Shaping a nanobody against a MazZ domain

This site posed a problem of mixed chemistry. Its helices and loops set greasy leucines and methionines among glutamates, arginines and exposed backbone, so a binder had to cover the nonpolar patches without stranding polar groups. The target was a dATP/dGTP diphosphohydrolase MazZ domain-containing protein from Bacteroidota, and the binder was a nanobody. Every structure and binding outcome described here was computed, not measured.

Target sequence: MDIIALEKERLEWSLRTFTEATPMGSLQKAKEEIREIEEDITKNIKNPVEYADAIMCIFDVAARMGISAEEVMIAYEEKLTINMKRTWKKNSNNSYSHIKS

Starting nanobody: EVQLVESGGGQVETGGSLRLSCQASGSTSSINLMAWFRQRPGKEREFVATISWDYGWTTYGSSVKGRFTISRDNAKSTVYLQMNSLKPEDTAVYYCYAIQVYSPSWGQGTQVTVSS

This is the structural model for those sequences.
């Protein structure tokens, strides 16, 4: 299963189906999907569909800003490499932030 | 606000070629994508092709893949649609489309007629 090929199919479908959609509109939808994930976490519900919905929304935002899924995944790989070399500190909410030099 | 003006429509015989142009004006620096849609007689508007403004990647509708090519000239704020191997079912009004952060913009359309 190739995420780049899937995203090309999804974008073509999204463009012909949602002709009035905008990057900002898709971002608001992404925020809603993230809120659904938060509710699932609070209830300890393990539902991969909400995560897939959020991922599709984020790719749609990028695409409608003129950034392809391929470009996102290249940046993902580069950023992963960078982050693995960074030093991190724990925040009070149990997330982590990198220490700037 | 962006204004879009299509040109290059007309009549052409089956198997022929035609090139459409769409020139953008106004606040063109905020364009993210440009695209072509078409509306065939009695049908809903359908997606034809899109190109990202900065990076130049493209996506095509299945009915035109391999026959149509979208391209752009950022210096002229213009997008093109090269239509080859035209068929009668390609007869439609072709609309230029641009997407910005908060709203899309549509051109007024240009008629393409493909005769048998």
């Amino acid at each position: 299963m190739d995420i780049i090929a899937l995203e090309k199919e999804r974008l073509e479908w999204s463009l012909r189906t949602f002709t009035e959609a905008t990057p900002m509109g898709s971002l608001q939808k992404a925020k809603e999907e993230i809120r659904e994930i938060e509710e699932d976490i609070t209830k300890n519900i393990k539902n991969p569909v909400e995560y897939a919905d959020a991922i599709m929304c984020i790719f749609d935002v990028a695409a409608r800003m003129g950034i392809s899924a391929e470009e996102v995944m290249i940046a993902y790989e580069e950023k992963l490499t960078i982050n693995m070399k960074r030093t991190w500190k724990k925040n009070s909410n149990n997330s982590y932030s990198h220490i700037k030099s | 606000e962006v204004q879009l003006v299509e040109s290059g429509g007309g009549q052409v015989e089956t198997g022929g070629s035609l090139r459409l142009s769409c020139q953008a004006s106004g606040s063109t620096s905020s364009i993210n994508l440009m695209a072509w849609f078409r509306q065939r007689p009695g049908k809903e508007r359908e997606f034809v092709a899109t190109i990202s403004w900065d990076y130049g990647w493209t996506t095509y509708g299945s009915s035109v893949k391999g026959r149509f090519t979208i391209s752009r000239d950022n210096a002229k704020s213009t997008v093109y649609l090269q239509m080859n191997s035209l068929k009668p079912e390609d007869t439609a009004v072709y609309y230029c489309y641009a997407i910005q952060v908060y709203s899309p913009s549509w051109g007024q359309g240009t008629q393409v007629t493909v005769s048998s």

Residues are numbered sequentially along each chain, not by an antibody scheme. All edits were to the nanobody, and each candidate was built from and compared with the working design, the best one found up to that point.

Candidate 1. The predicted effect of L33I on binding was neutral. In CDR1, L33 had rested against target G66, whereas isoleucine only grazed target L15, A63 and G66. Moving the branch point kept the side chain's size and nonpolar character, which apparently sufficed. The working design kept L33.

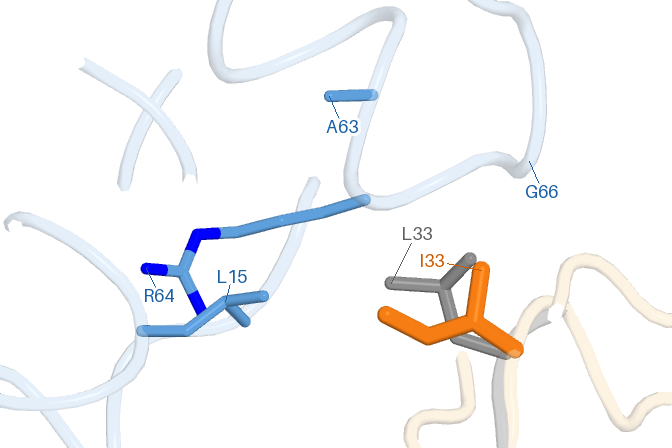
L33I near target L15, A63, R64 and G66, with the old side chain in gray, the new one in orange and target residues in blue. Only one of the repeated predictions is pictured each time, with dashes for its possible hydrogen bonds; the text goes by what most predictions agree on, which may be fewer bonds.

Candidate 2. The W57T variant was predicted to be less able to bind the target. W57, in CDR2, had lain across target L11, G66, I67 and S68 and hydrogen-bonded to the G66 backbone. With threonine, no reliable binding arrangement emerged, so new contacts could not be read. A small side chain probably could not replace a ring that supplied both a broad surface and a hydrogen-bond donor. W57 stayed.

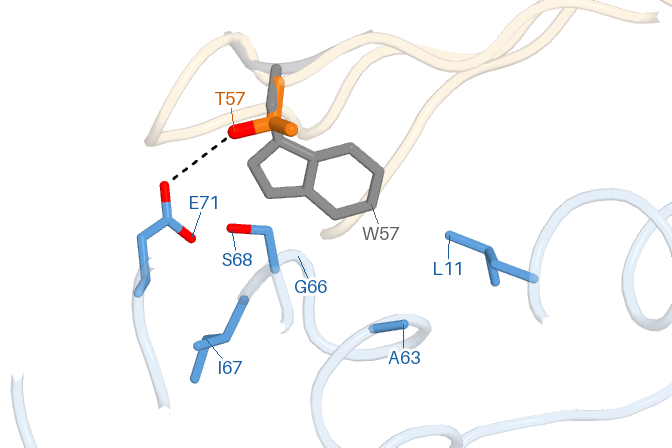
W57T with target L11, G66, I67 and S68.

Candidate 3. In the T59S variant, the modelled interaction with the target was preserved. T59 of CDR2 had only brushed target K8, L11 and E12, and serine made no consistent contact. The missing methyl group seemed to matter little at this edge of the interface. The edit was not adopted.

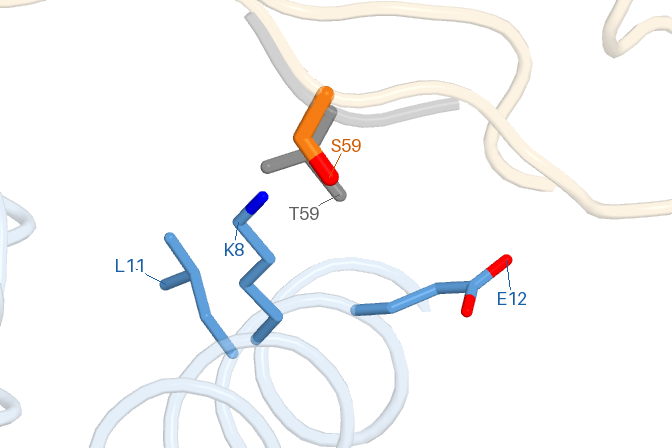
T59S with target K8, L11 and E12.

Candidate 4. With N32G+Y55R, binding was predicted to be better. In CDR1, N32 had leaned on target M65, while glycine merely skimmed target R64, M65 and G66. In CDR2, Y55 had lain against target E71; arginine kept that contact, added a salt bridge to it and reached target I67. Nanobody L33 also gained contact with target A63, and Y97 with target T19. Pairing opposite charges was a plausible benefit, but neither edit was tested alone. Both entered the working design.

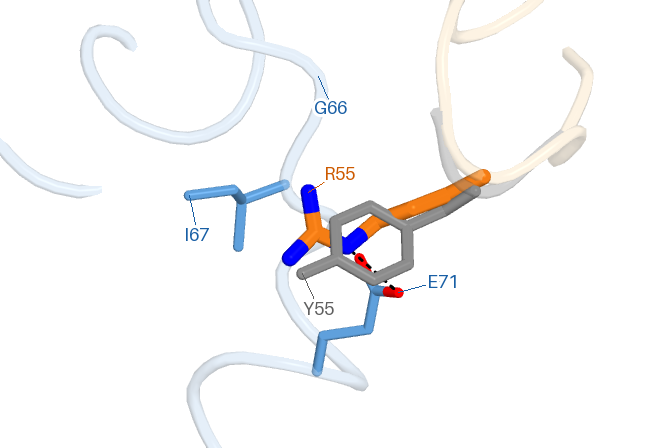
Y55R with target G66, I67 and E71.

Candidate 5. Y102V had an unfavorable effect on predicted binding. The CDR3 tyrosine had pressed against target M24, but valine scarcely reached that residue or target T22. Aromatic rings pair well with methionine's polarizable sulfur, and losing that pairing may have been the cost. Y102 was retained.

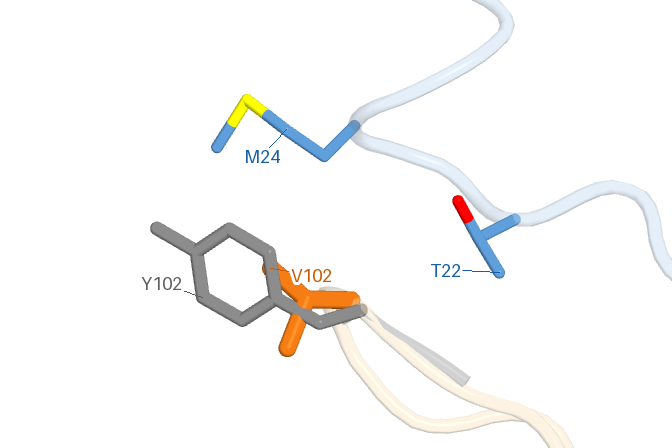
Y102V with target T22 and M24.

Candidate 6. V101P was predicted to leave the nanobody better able to bind. At this CDR3 position, valine and proline both made backbone hydrogen bonds with target T22 and M24 and lay against target M65, while proline gave up packing on M24. The contacts therefore did not explain the gain. Proline restricts backbone rotation and may have held the loop in a shape suited to binding. P101 joined the working design.

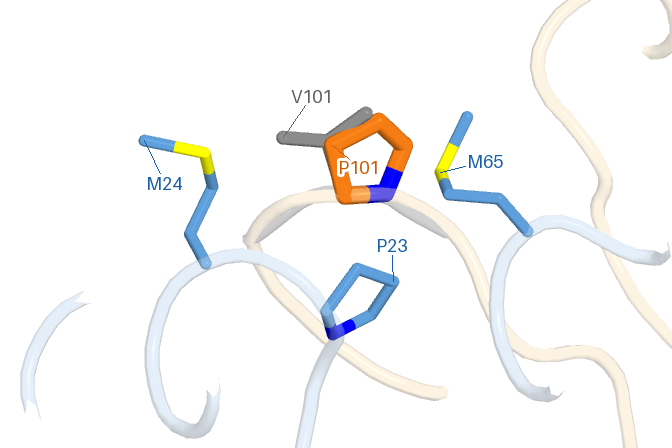
V101P with target P23, M24 and M65.

Candidate 7. In the Y97H+P104H variant, the computed interaction was about as strong as before. Both edits lay in CDR3. H97 reproduced the tyrosine's hydrogen bond to the backbone of target T19, and H104 sat against target E20 as proline had. Framework residue W106, however, lost its hydrogen bond to E20. The pair was tolerated, though the separate effects were unknown, and neither edit was kept.

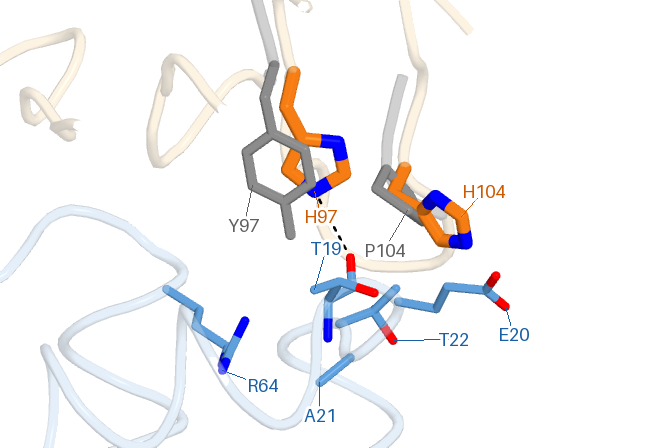
Y97H+P104H with target T19, E20, A21, T22 and R64.

Candidate 8. With S52L, binding was expected to be poorer. The CDR2 serine had sat against target G66, and leucine extended to target I67 and S68 as well. Its neighbors fared less well: W57 reached target K8 but lost its hydrogen bond to G66, R55 left target I67, and L33 left target A63. The added bulk seemed to disturb a close fit. S52 remained.

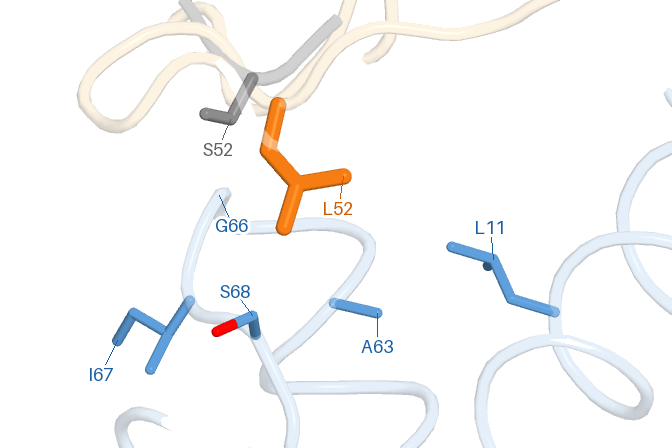
S52L with target G66, I67 and S68.

Candidate 9. The predicted effect of Y102I was unfavorable. Isoleucine, unlike valine, still packed against target M24 as tyrosine had, so simply reaching the methionine was not enough. The two substitutions together suggested a preference for a flat aromatic face, or a dislike of branching next to the backbone. The working design kept tyrosine.

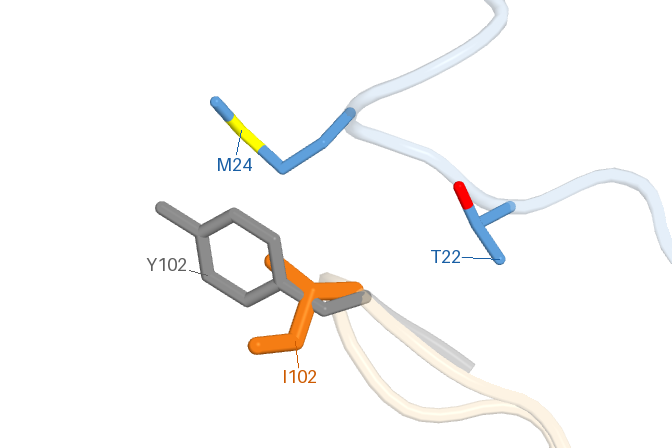
Y102I with target T22 and M24.

Candidate 10. The P104W variant was modelled as just as able to bind. Tryptophan kept proline's contact with target E20 and added a hydrogen bond to its backbone, while nanobody S52 gained one to the backbone of target G66. As in the histidine pair, though, W106 lost its bond to E20. Gains and losses may have cancelled, and the edit was set aside.

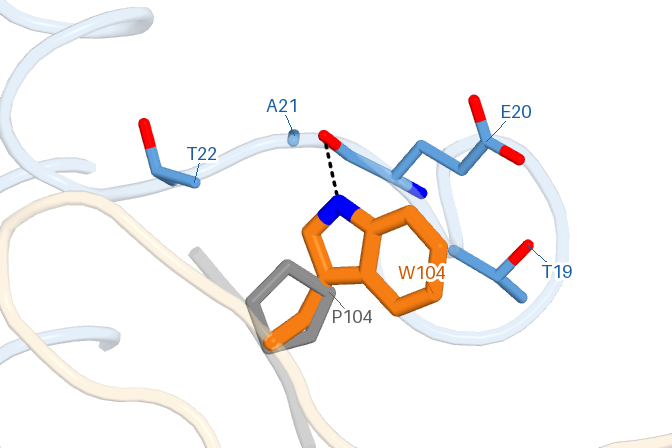
P104W with target T19, E20, A21 and T22.

Candidate 11. In the S52Q variant, the predicted interaction was greatly weakened. Glutamine touched target G66, as serine had, and even hydrogen-bonded to its backbone. Yet L33 lost contact with target A63 and R64, and R55 with target I67. Since a polar and a nonpolar replacement had both hurt, size was the likely problem, and a new hydrogen bond did not make up for it. Serine stayed.

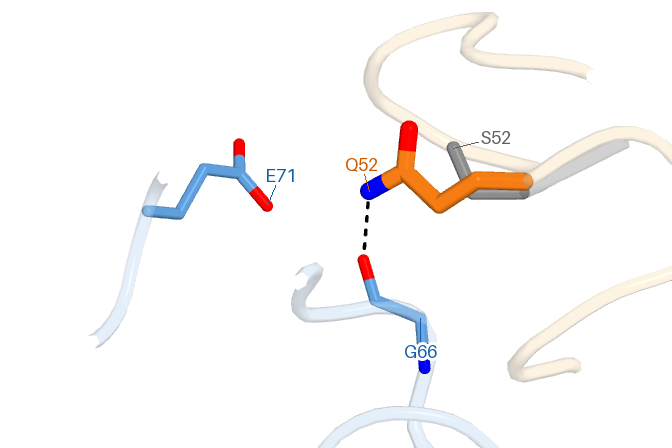
S52Q with target G66 and E71.

Candidate 12. With Y97S+P101L, binding was predicted to be poorer. S97 lost the tyrosine's hydrogen bond to target T19 and found no lasting contact. L101 kept proline's backbone bonds with target T22 and M24 and its contact with target M65. Nearby, W106 settled against target E20, but I99 of CDR3 came away from target P23 and R64. A looser loop could have been responsible, though this candidate could not separate the edits. Neither was carried forward.

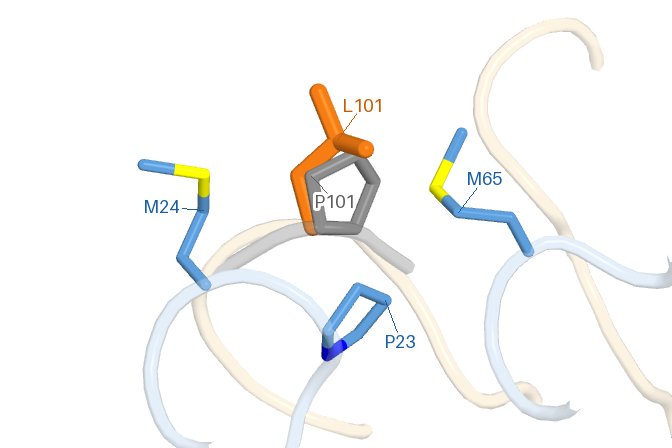
P101L with target P23, M24 and M65.

Candidate 13. T50M had a neutral effect on computed binding. At this CDR2 position, methionine lay against target L15 just as threonine had. Nanobody I99 gained contact with target T22, but L33 lost target A63, R55 lost its packing against target E71, and nanobody K65 came near the like-charged target K8. A longer, greasier partner for the leucine brought no net benefit, so T50 was kept.

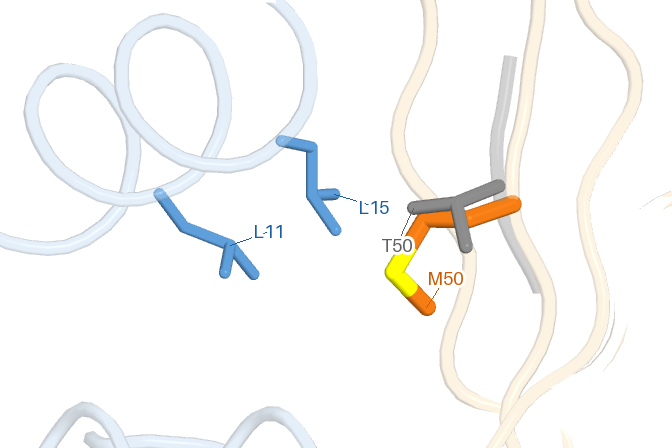
T50M with target L11 and L15.

Candidate 14. P104V was predicted to make the nanobody better able to bind. Valine rested against target E20, as proline had, and the contacts offered no clear explanation. Unlike the variants with histidine or tryptophan here, this one kept the W106 hydrogen bond to E20. A compact side chain may have left room for that bond while freeing the backbone from proline's constraint. V104 entered the working design.

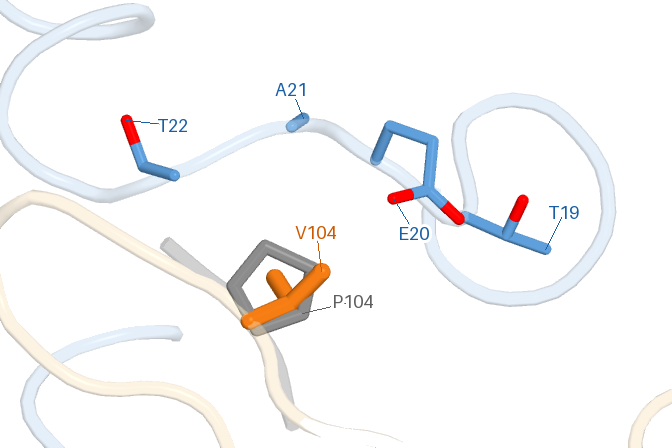
P104V with target T19, E20, A21 and T22.

Candidate 15. In the S103P variant, the modelled interaction was sharply weakened. Serine and proline alike only grazed target T22, so direct contacts did not account for the drop. Proline removes a backbone NH and limits the available angles, which may have distorted CDR3 between Y102 and V104. The edit was dropped.

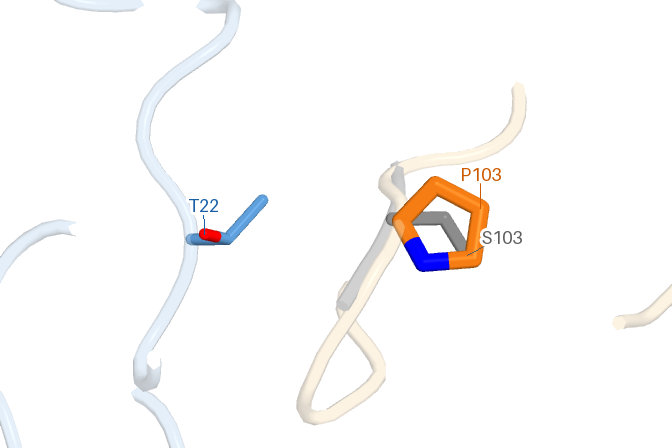
S103P with target T22.

Candidate 16. With S103T, binding was expected to be comparable. Threonine made the same faint contact with target T22 as serine. It also kept the hydroxyl group and an ordinary backbone, consistent with proline having caused trouble through loop geometry. S103 stayed in place.

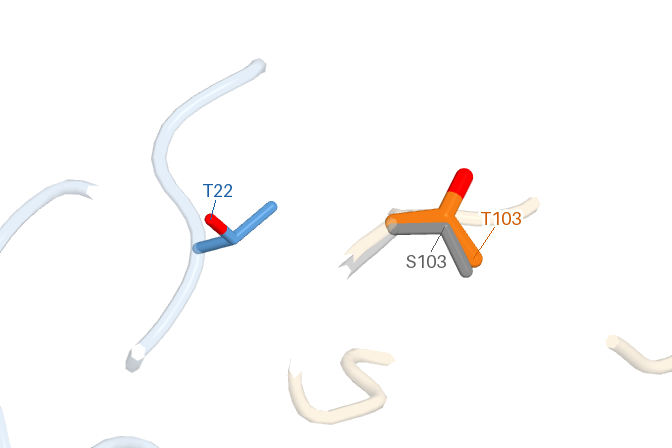
S103T with target T22.

Candidate 17. The predicted effect of Y97S alone was neutral. Serine gave up both the packing against target T19 and the hydrogen bond to its backbone. Elsewhere, I99 lost target R64 and W57 gained target A63. The tyrosine's contacts thus seemed dispensable. This pointed to P101L as the likelier liability in candidate 12, although position 104 had changed in between. Y97 was retained.

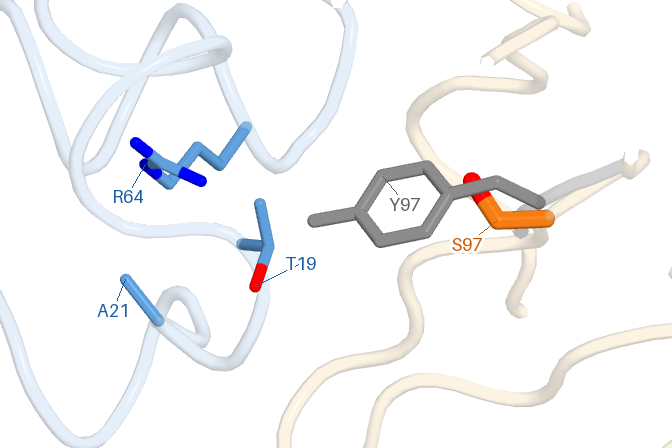
Y97S with target T19, A21 and R64.

Candidate 18. The W57S variant was predicted to be less able to bind. Serine only brushed target S68 and E71, abandoning the tryptophan's broad contact with target L11, G66, I67 and S68 and its hydrogen bond to G66. R55 also lost target I67. As with threonine, a small hydroxyl side chain appeared unable to stand in for the indole ring. W57 was kept.

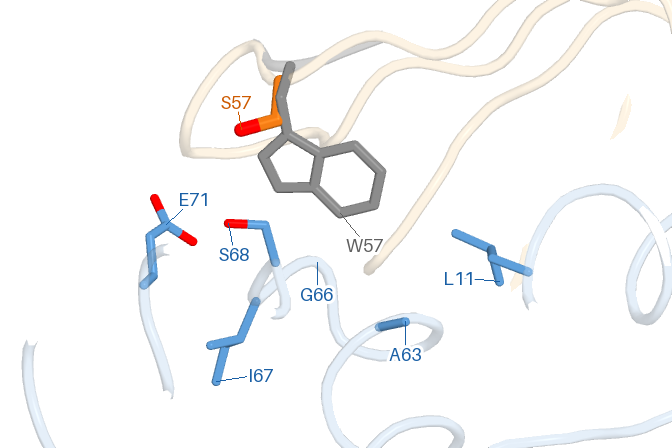
W57S with target L11, G66, I67, S68 and E71.

The best design overall was candidate 14, carrying N32G+Y55R+V101P+P104V. It was predicted to bind far better than the starting nanobody, although confidence in its modelled interface was only moderate.

Final nanobody: EVQLVESGGGQVETGGSLRLSCQASGSTSSIGLMAWFRQRPGKEREFVATISWDRGWTTYGSSVKGRFTISRDNAKSTVYLQMNSLKPEDTAVYYCYAIQPYSVSWGQGTQVTVSS

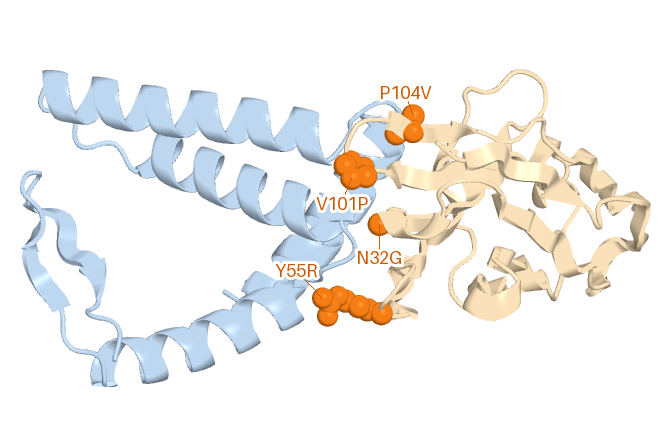
The final complex, with the target in pale blue, the nanobody in pale orange and side chains that differ from the start as orange spheres.

For this target, the predictions favored two well-fitted patches. Around the target's G66 loop, they favored a large ring at nanobody position 57, with tryptophan supplying both packing and a backbone hydrogen bond, and a small residue at 52. Arginine at 55 complemented target E71, though its benefit was seen only together with glycine at 32. Along target T19 to M24, they favored proline at 101, an aromatic tyrosine at 102 against the methionine, serine or threonine at 103, and a compact valine at 104 beside the bond between W106 and target E20. Framework F37 and F47 covered target L15, and I99 met target P23 and R64, but none of these three was varied.

Positions 33, 50, 59 and 97 tolerated the substitutions tried without a predicted gain. The changes to avoid were shrinking W57, enlarging S52, replacing Y102 with a branched aliphatic residue, placing proline at 103 and, less certainly, trading P101 for leucine. Extra contacts at one position were not enough to improve predicted binding when its neighbors lost theirs.